# Refining a nanobody against an SH3b domain-containing protein

The target was an SH3b domain-containing protein from Streptomycetaceae.

Target sequence: MTDSITTRDTRDDGTQDTTATEAAVLALAAVSYPVVAQVNVRSGPGTSYAKVGTLAAGSMVTIGCQTPGQTVVGPLGTSNVWDRIGSGRYVSDTYVRTGSDGYVAPRC

Starting nanobody sequence: QVQLVESGGGLVQAGDSLRLSCAASGRTSSLVVTAWFRQAPGKEREFVAAIRWIGGSTYYADSVRGRFTISKDNAKNTVNLRMNSLKSEDTAIYYCAALVYPYLGPDGPDWKKFYWGQGTQVTVSS

The two are predicted to dock like this:
């Protein structure tokens, strides 16, 4: 058992604190993409979910995961892919310039 | 939820090459980044190299840049570290680590879980 590797000796494993050795891994994970037009932020992957905010054109988002949902016709085309950018925060991929037709993040 | 097993360590001479592998199992669809760290006796663990699963972006510590190459095999859920021009300073236990996507916070990813392998010893004799 490699206890020093798998355990942070803290009582709150929900903490976002990272060790210095983990910072490079987190930086690589934090790829962000621009929103190309004002877009509603939804609580789930569809326009029937509650609007929880808006993002202006030029806003940068980090996509944590992507999931199929409601089909949207947007400025970058038509797609059923939704980008999860935070807890309860989804935007249609048709507003996010990833430079790719495929997924750029793990499936949710 | 993700298990990592390192392999490929051993005893080699300075100037030799060695290939480490890190095989992931479990919920591998959640993998975001897999990285190598190392820890020499009496020293703190240090970052070596990392690769992003989607897109394949890589990052290296300055001490290994140009000598080590990290790569991945999506079909096998395996990350490899090719270590060329090994030096005695590369002697360490090498650990595979993975960042998975278990949770997002209000302002983006909230990385609560790092998964670590057991380590594999690399010894470089002069």
């Amino acid at each position: 058992m490699t206890d020093s590797i798998t355990t942070r000796d803290t009582r709150d494993d929900g903490t976002q604190d990272t060790t210095a050795t983990e910072a490079a891994v987190l930086a690589l994970a934090a790829v962000s993409y621009p929103v190309v037009a004002q877009v509603n932020v939804r609580s789930g992957p569809g326009t029937s979910y509650a609007k929880v905010g808006t993002l202006a054109a030029g806003s940068m988002v980090t996509i944590g995961c992507q999931t199929p949902g409601q089909t949207v016709v947007g400025p970058l085309g038509t797609s059923n892919v939704w980008d999860r950018i935070g807890s309860g925060r989804y935007v249609s991929d048709t507003y996010v310039r990833t430079g790719s037709d495929g997924y750029v993040a793990p499936r949710c | 939820q993700v298990q990592l097993v390192e392999s490929g360590g051993g005893l080699v001479q300075a100037g030799d090459s060695l290939r480490l592998s890190c095989a992931a199992s479990g919920r591998t669809s959640s993998l975001v980044v897999t990285a190598w760290f190392r820890q020499a006796p009496g020293k703190e663990r240090e970052f070596v190299a990392a690769i992003r699963w989607i897109g394949g972006s890589t990052y290296y510590a300055d001490s290994v840049r140009g000598r080590f190459t990290i790569s991945k095999d999506n079909a096998k859920n395996t990350v490899n570290l090719r270590m060329n021009s090994l030096k005695s300073e590369d002697t360490a236990i090498y650990y595979c680590a993975a960042l998975v996507y278990p949770y997002l916070g209000p302002d983006g990813p909230d990385w609560k879980k790092f998964y670590w392998g057991q380590g594999t010893q690399v010894t470089v004799s002069s």

All structures and binding effects described here were computational predictions, not experimental measurements.

## The face over the target helix

The first candidate carried A50Y in CDR2 and was predicted to bind more weakly than the starting design. Binder Ala50 had only grazed Leu28 on the target's helix, and with tyrosine there the complex could not be modelled reliably. The space beside the helix was probably too small for a ring.

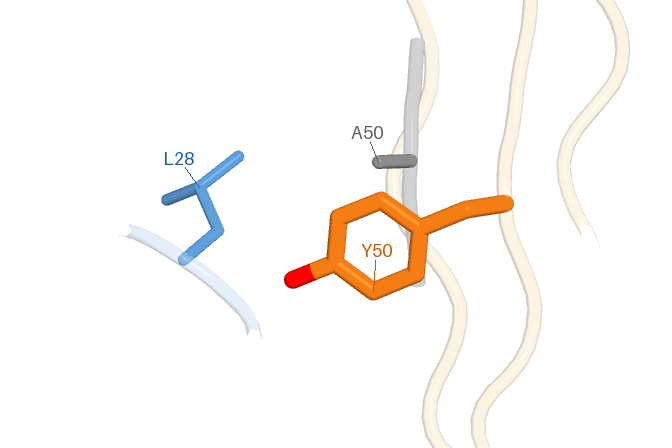
A50Y beside target Leu28, with the old side chain gray, the new one orange and target residues blue. Throughout, dashed lines are the polar contacts of just the one model drawn; the text follows the consensus of the predictions, so the two can differ.

Combining V33E in CDR1 with G108E in CDR3 decreased predicted affinity. Binder Val33 had nestled against target Val25, Leu28 and Ala29, while binder Gly108 had brushed target Ile85 and Gly86. No dependable pose emerged. Burying a charge against nonpolar residues is costly, which could have counted against either glutamate.

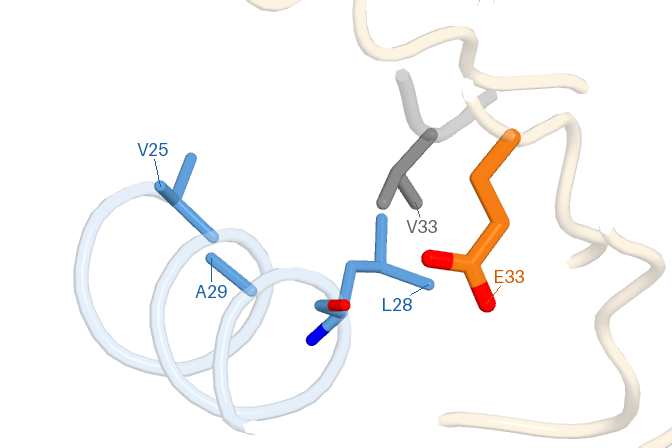
V33E with target Val25, Leu28 and Ala29.

The CDR3 swap W111L gave a poorer predicted binder than the start. Binder Trp111 had rested on target Ala29, but the leucine candidate could not be placed with confidence. A shorter, branched side chain may have covered the end of the helix less well than an aromatic ring.

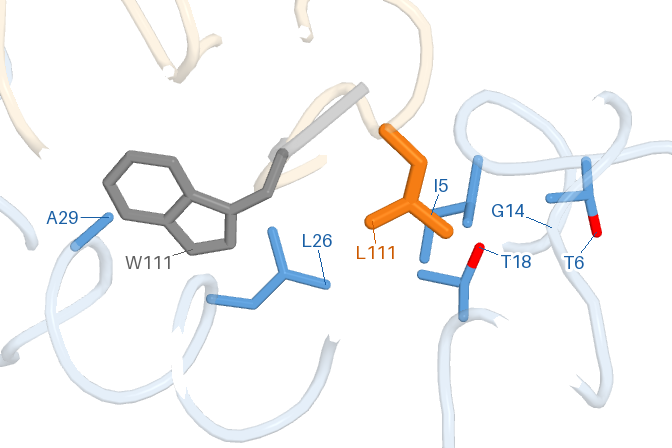
W111L with target residues including Leu26 and Ala29.

With S29W and V32F, both in CDR1, the nanobody was expected to be a weaker binder. Its Ser29 had made only glancing contact with target Pro106, and its Val32 had lain against target Ala29. The new binding mode was uncertain. Added bulk may have crowded the loop, although neither swap was tested alone.

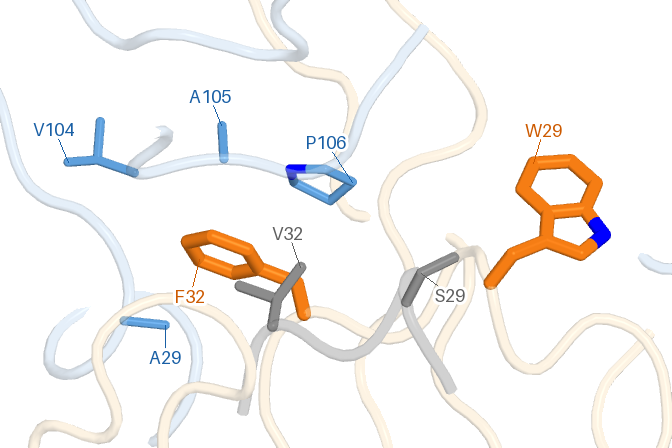
S29W and V32F with target Ala29, Val104, Ala105 and Pro106.

## CDR3 across the helix and neighboring strands

The next candidate paired Y101M with W111Y in CDR3. It was predicted to bind more tightly and became the running best, carrying both swaps forward. Binder Tyr101 had contacted target Gly64 and Cys65, whereas the flexible Met101 reached target Cys65 and Pro106. Binder Tyr111 kept the tryptophan's contact with target Ala29, extended it to Ala30 and formed a hydrogen bond to the Ala29 backbone.

The pose also shifted, and binder Arg52 gained its own bond to that backbone. Unlike leucine, tyrosine offered position 111 both a ring and a hydroxyl, a plausible advantage, but the gain could not be assigned to either swap alone.

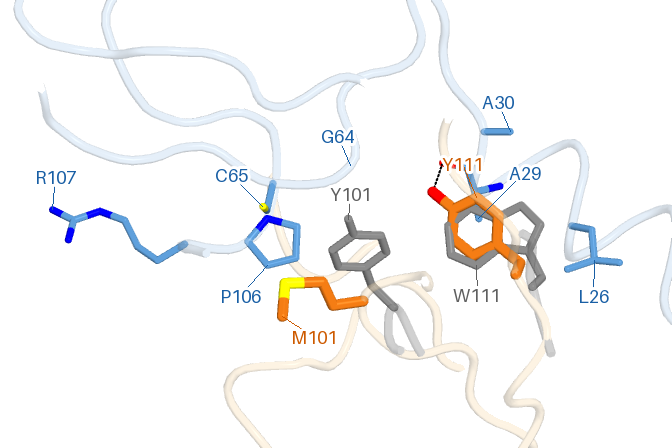
Y101M and W111Y with target residues including Ala29, Ala30, Cys65 and Pro106.

Predicted affinity decreased sharply when L99Q was introduced into CDR3 of this running best. Binder Leu99 had sat against target Val25 and Leu26, and glutamine left no convincing complex. A polar amide was probably ill suited to this greasy stretch of helix, where it would shed water with little compensation.

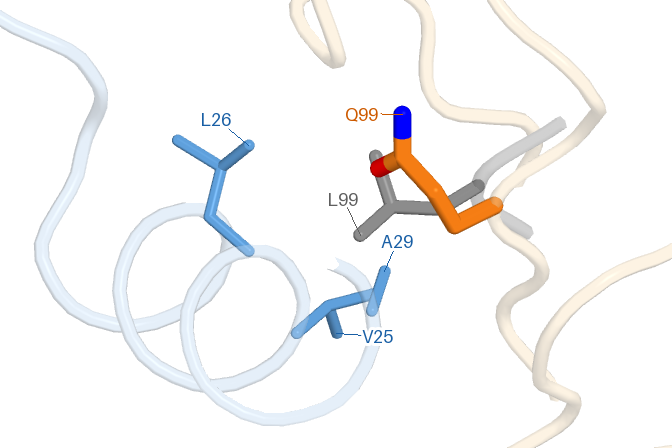
L99Q with target Val25, Leu26 and Ala29.

G108H, also in CDR3, was predicted to be strongly deleterious. The glycine had only skimmed target Ile85 and Gly86, yet the histidine candidate had no trustworthy pose. Glycine fits tight spaces and permits unusual backbone angles, and the loop may have needed either property. The earlier candidate containing G108E was consistent with that reading.

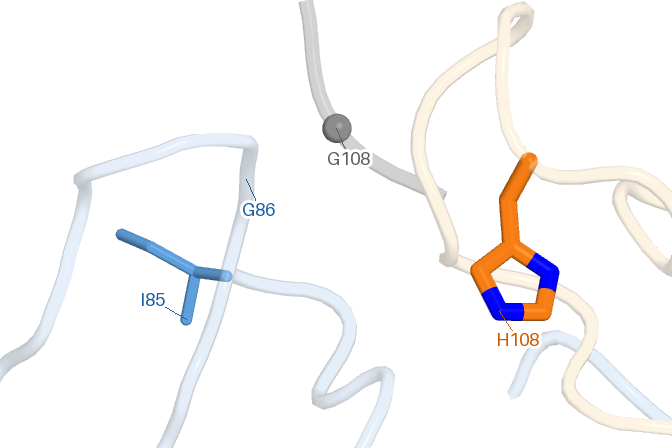
G108H laid onto the earlier design's pose, with target Ile85 and Gly86.

## CDR2 and its surroundings

Together, A50E and R52W in CDR2 produced a far poorer predicted binder. Binder Arg52 had hydrogen-bonded to the backbones of target Leu28, Ala29 and Val104, bridging the helix and a loop, while binder Ala50 lay just within reach of target Leu28. The altered complex could not be modelled confidently. Tryptophan probably could not reproduce the arginine's bonds, and glutamate, like tyrosine before it, may have been too large for position 50.

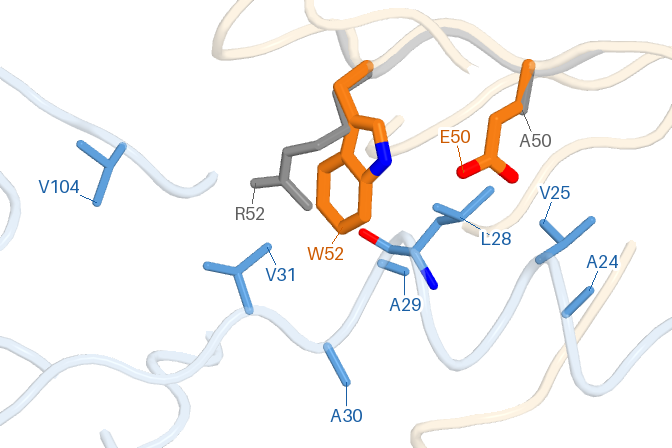
A50E and R52W laid onto the earlier pose, with target residues including Leu28, Ala29 and Val104.

A candidate with I54L in CDR2 and P109F in CDR3 was predicted to bind much more weakly. Binder Ile54 had covered target Val104, Ala105 and Pro106, and binder Pro109 had met target Thr62 and Gly64. No reliable arrangement was found for the pair. Both positions stayed hydrophobic, so altered shape or loop geometry was a likely cause, but the two effects were not separated.

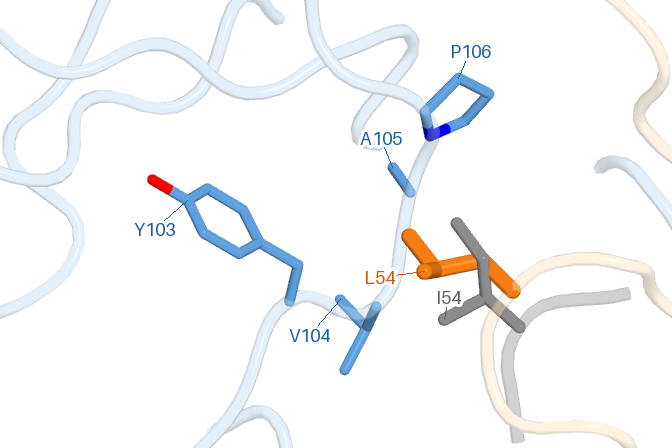
I54L with target Tyr103, Val104, Ala105 and Pro106.

Y59N in CDR2 increased predicted affinity and was kept in the running best. Both tyrosine and asparagine leaned against target Leu28, so the contacts did not explain the gain. A smaller, polar side chain may simply have fitted more comfortably beside the helix.

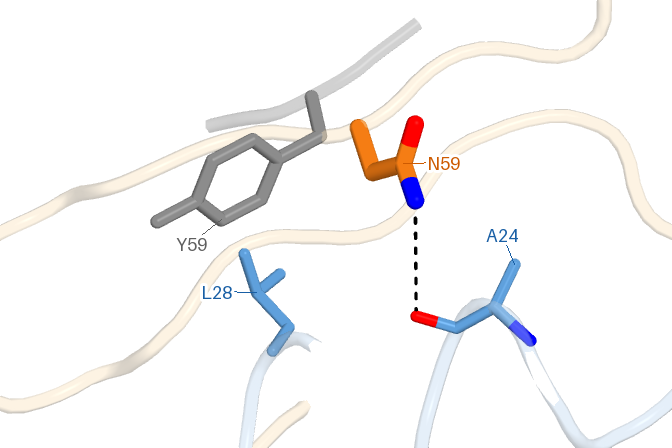
Y59N with target Ala24 and Leu28.

Adding R52Y in CDR2 and F114Y in CDR3 was expected to make a much weaker binder. Binder Arg52 had bonded to the backbones of target Leu28, Ala29 and Val104 while pressing against Leu28 and Val31. Binder Phe114 had contacted target Glu22 and Val25. The candidate's placement was uncertain. This second setback on replacing Arg52 suggested that its hydrogen bonds mattered, although another swap was present each time.

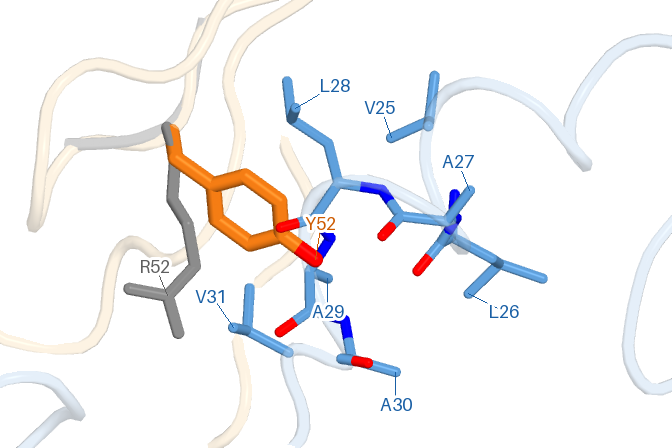
R52Y laid onto the earlier pose, with target residues including Leu28, Ala29 and Val31.

## The rim and center of the interface

On its own, P109Y in CDR3 was predicted to be roughly neutral, and it was not retained. Proline had contacted target Thr62 and Gly64, whereas tyrosine met target Arg11 and Asp13 in a shifted pose. Binder Tyr103 gained packing and a hydrogen bond with target Asp9, and the backbone of binder Gly108 bonded to target Ser87.

In exchange, binder Arg52 lost its bond to target Ala29, binder Leu104 left target Arg84, and binder Gly105 lost its backbone bond to target Ser87. The gains and losses apparently cancelled.

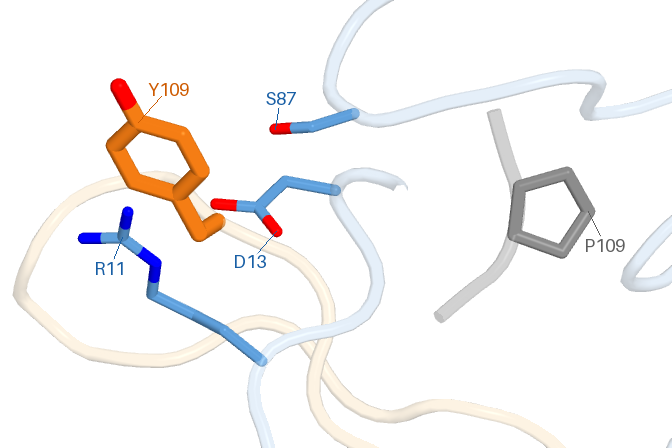
P109Y with target Arg11, Asp13 and Ser87, the old binder laid onto the new pose.

Predicted affinity was essentially unchanged by S29I in CDR1, so the running best kept its serine. That residue had been in marginal contact with target Pro106, and isoleucine found no lasting partner. The position appeared to contribute little.

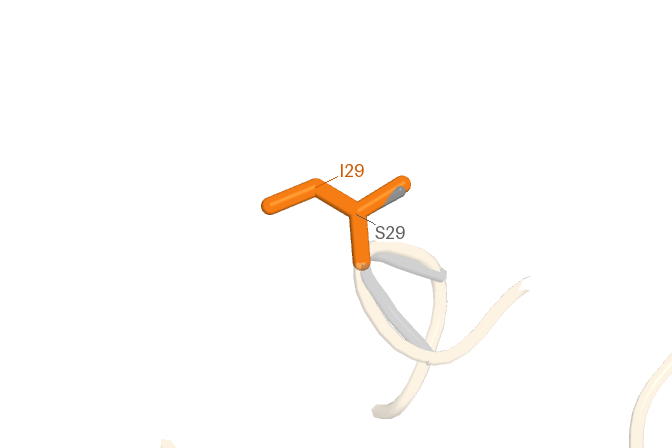
S29I, with the old binder laid onto the new pose and no target residue near enough to draw.

The CDR3 swap F114N yielded a better predicted binder, which became the running best. Binder Phe114 had lain against target Glu22 and Val25, while Asn114 made no persistent target contact and the pose shifted. Lost contacts alone could not account for the gain. Removing the ring may have let the rest of the nanobody settle more favorably.

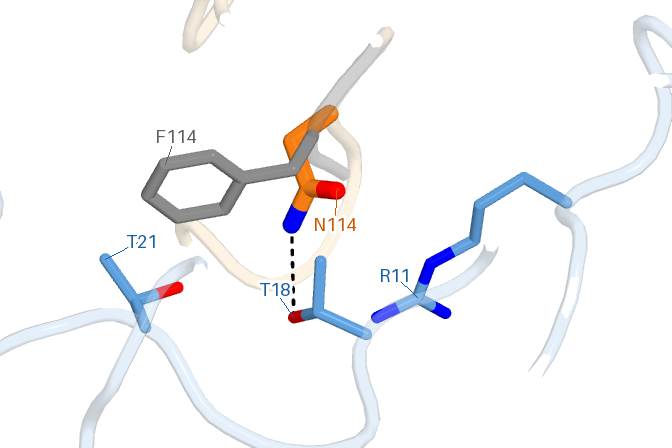
F114N with target Arg11, Thr18 and Thr21, the old binder laid onto the new pose.

V33F in CDR1 together with A97G in CDR3 greatly decreased predicted affinity. Binder Val33 had fitted among target Val25, Leu28 and Ala29, whereas binder Ala97 had no consistent target partner. No credible pose resulted. Phenylalanine may have overfilled the space against the helix, or glycine may have loosened the base of CDR3.

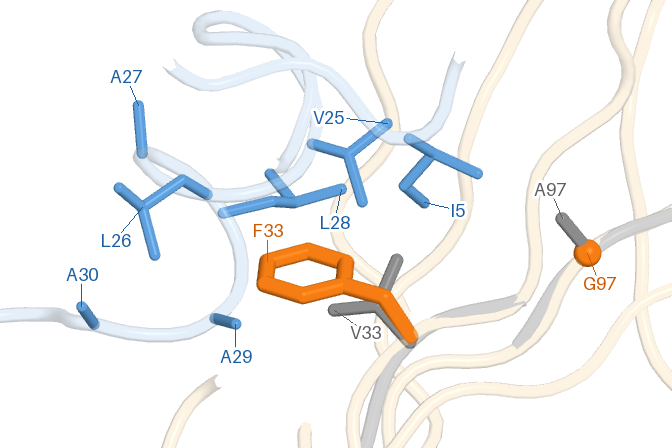
V33F and A97G laid onto the earlier pose, with target residues including Val25, Leu28 and Ala29.

With L104T in CDR3, the nanobody was predicted to bind more weakly than the running best. Threonine preserved the leucine's contacts with target Arg84 and Gly86, but elsewhere binder Arg52 no longer pressed against target Leu28. The shorter, more polar side chain perhaps supported the overall fit less well.

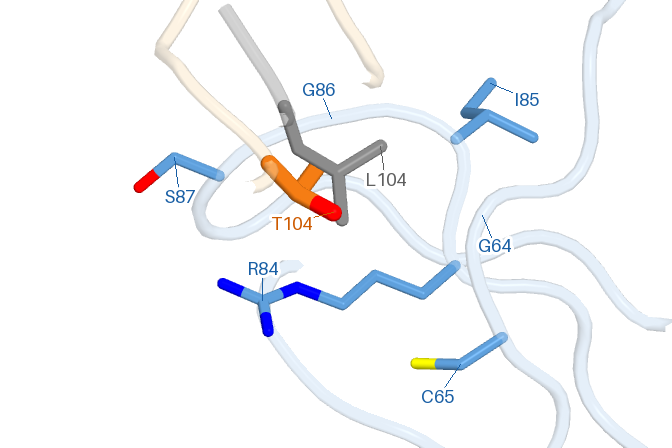
L104T with target residues including Arg84 and Gly86.

## The interface as a whole

The best design overall combined Y59N, Y101M, W111Y and F114N. It was predicted to bind far more tightly than the start, and its interface was modelled with moderate confidence.

Final nanobody sequence: QVQLVESGGGLVQAGDSLRLSCAASGRTSSLVVTAWFRQAPGKEREFVAAIRWIGGSTNYADSVRGRFTISKDNAKNTVNLRMNSLKSEDTAIYYCAALVMPYLGPDGPDYKKNYWGQGTQVTVSS

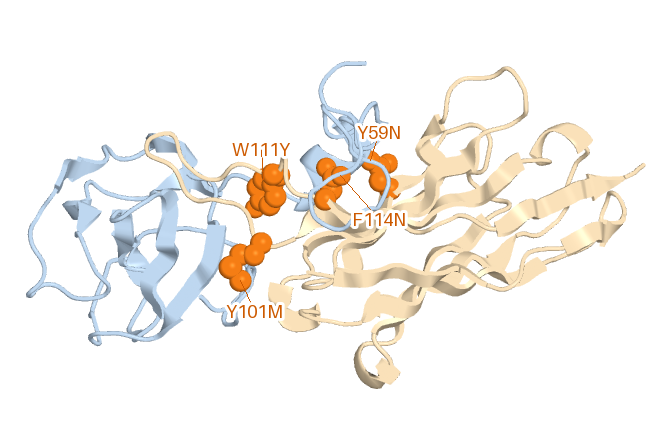
The final complex, with the target pale blue, the binder pale orange and side chains that differ from the start as orange spheres.

The predictions favored a close hydrophobic fit around target Val25, Leu28 and Ala29, supplied by binder Val32, Val33 and Leu99 with framework Phe37 and Phe47. They also favored side chains able to hydrogen-bond to the target backbone. In the final model, binder Arg52 bonded to target Leu28 and Val104, binder Asn59 to target Ala24, and the aromatic binder Tyr111 to target Ala29.

Around this center, the favored design used nonpolar side chains: binder Ile54 and Met101 at target Pro106, binder Leu104 at target Arg84 and Gly86, and binder Pro109 at target Thr62 and Gly64. Binder Gly105 added a backbone bond to target Ser87. Binder positions 50 and 108 were best left small, and asparagine was preferred to the original rings at 59 and 114.

The predictions disfavored polar replacements for binder Leu99 or Leu104 and loss of the ring at 111. On the less direct evidence of paired swaps, they also argued against charge or bulk at binder position 33, bulk at 32, and replacing Arg52.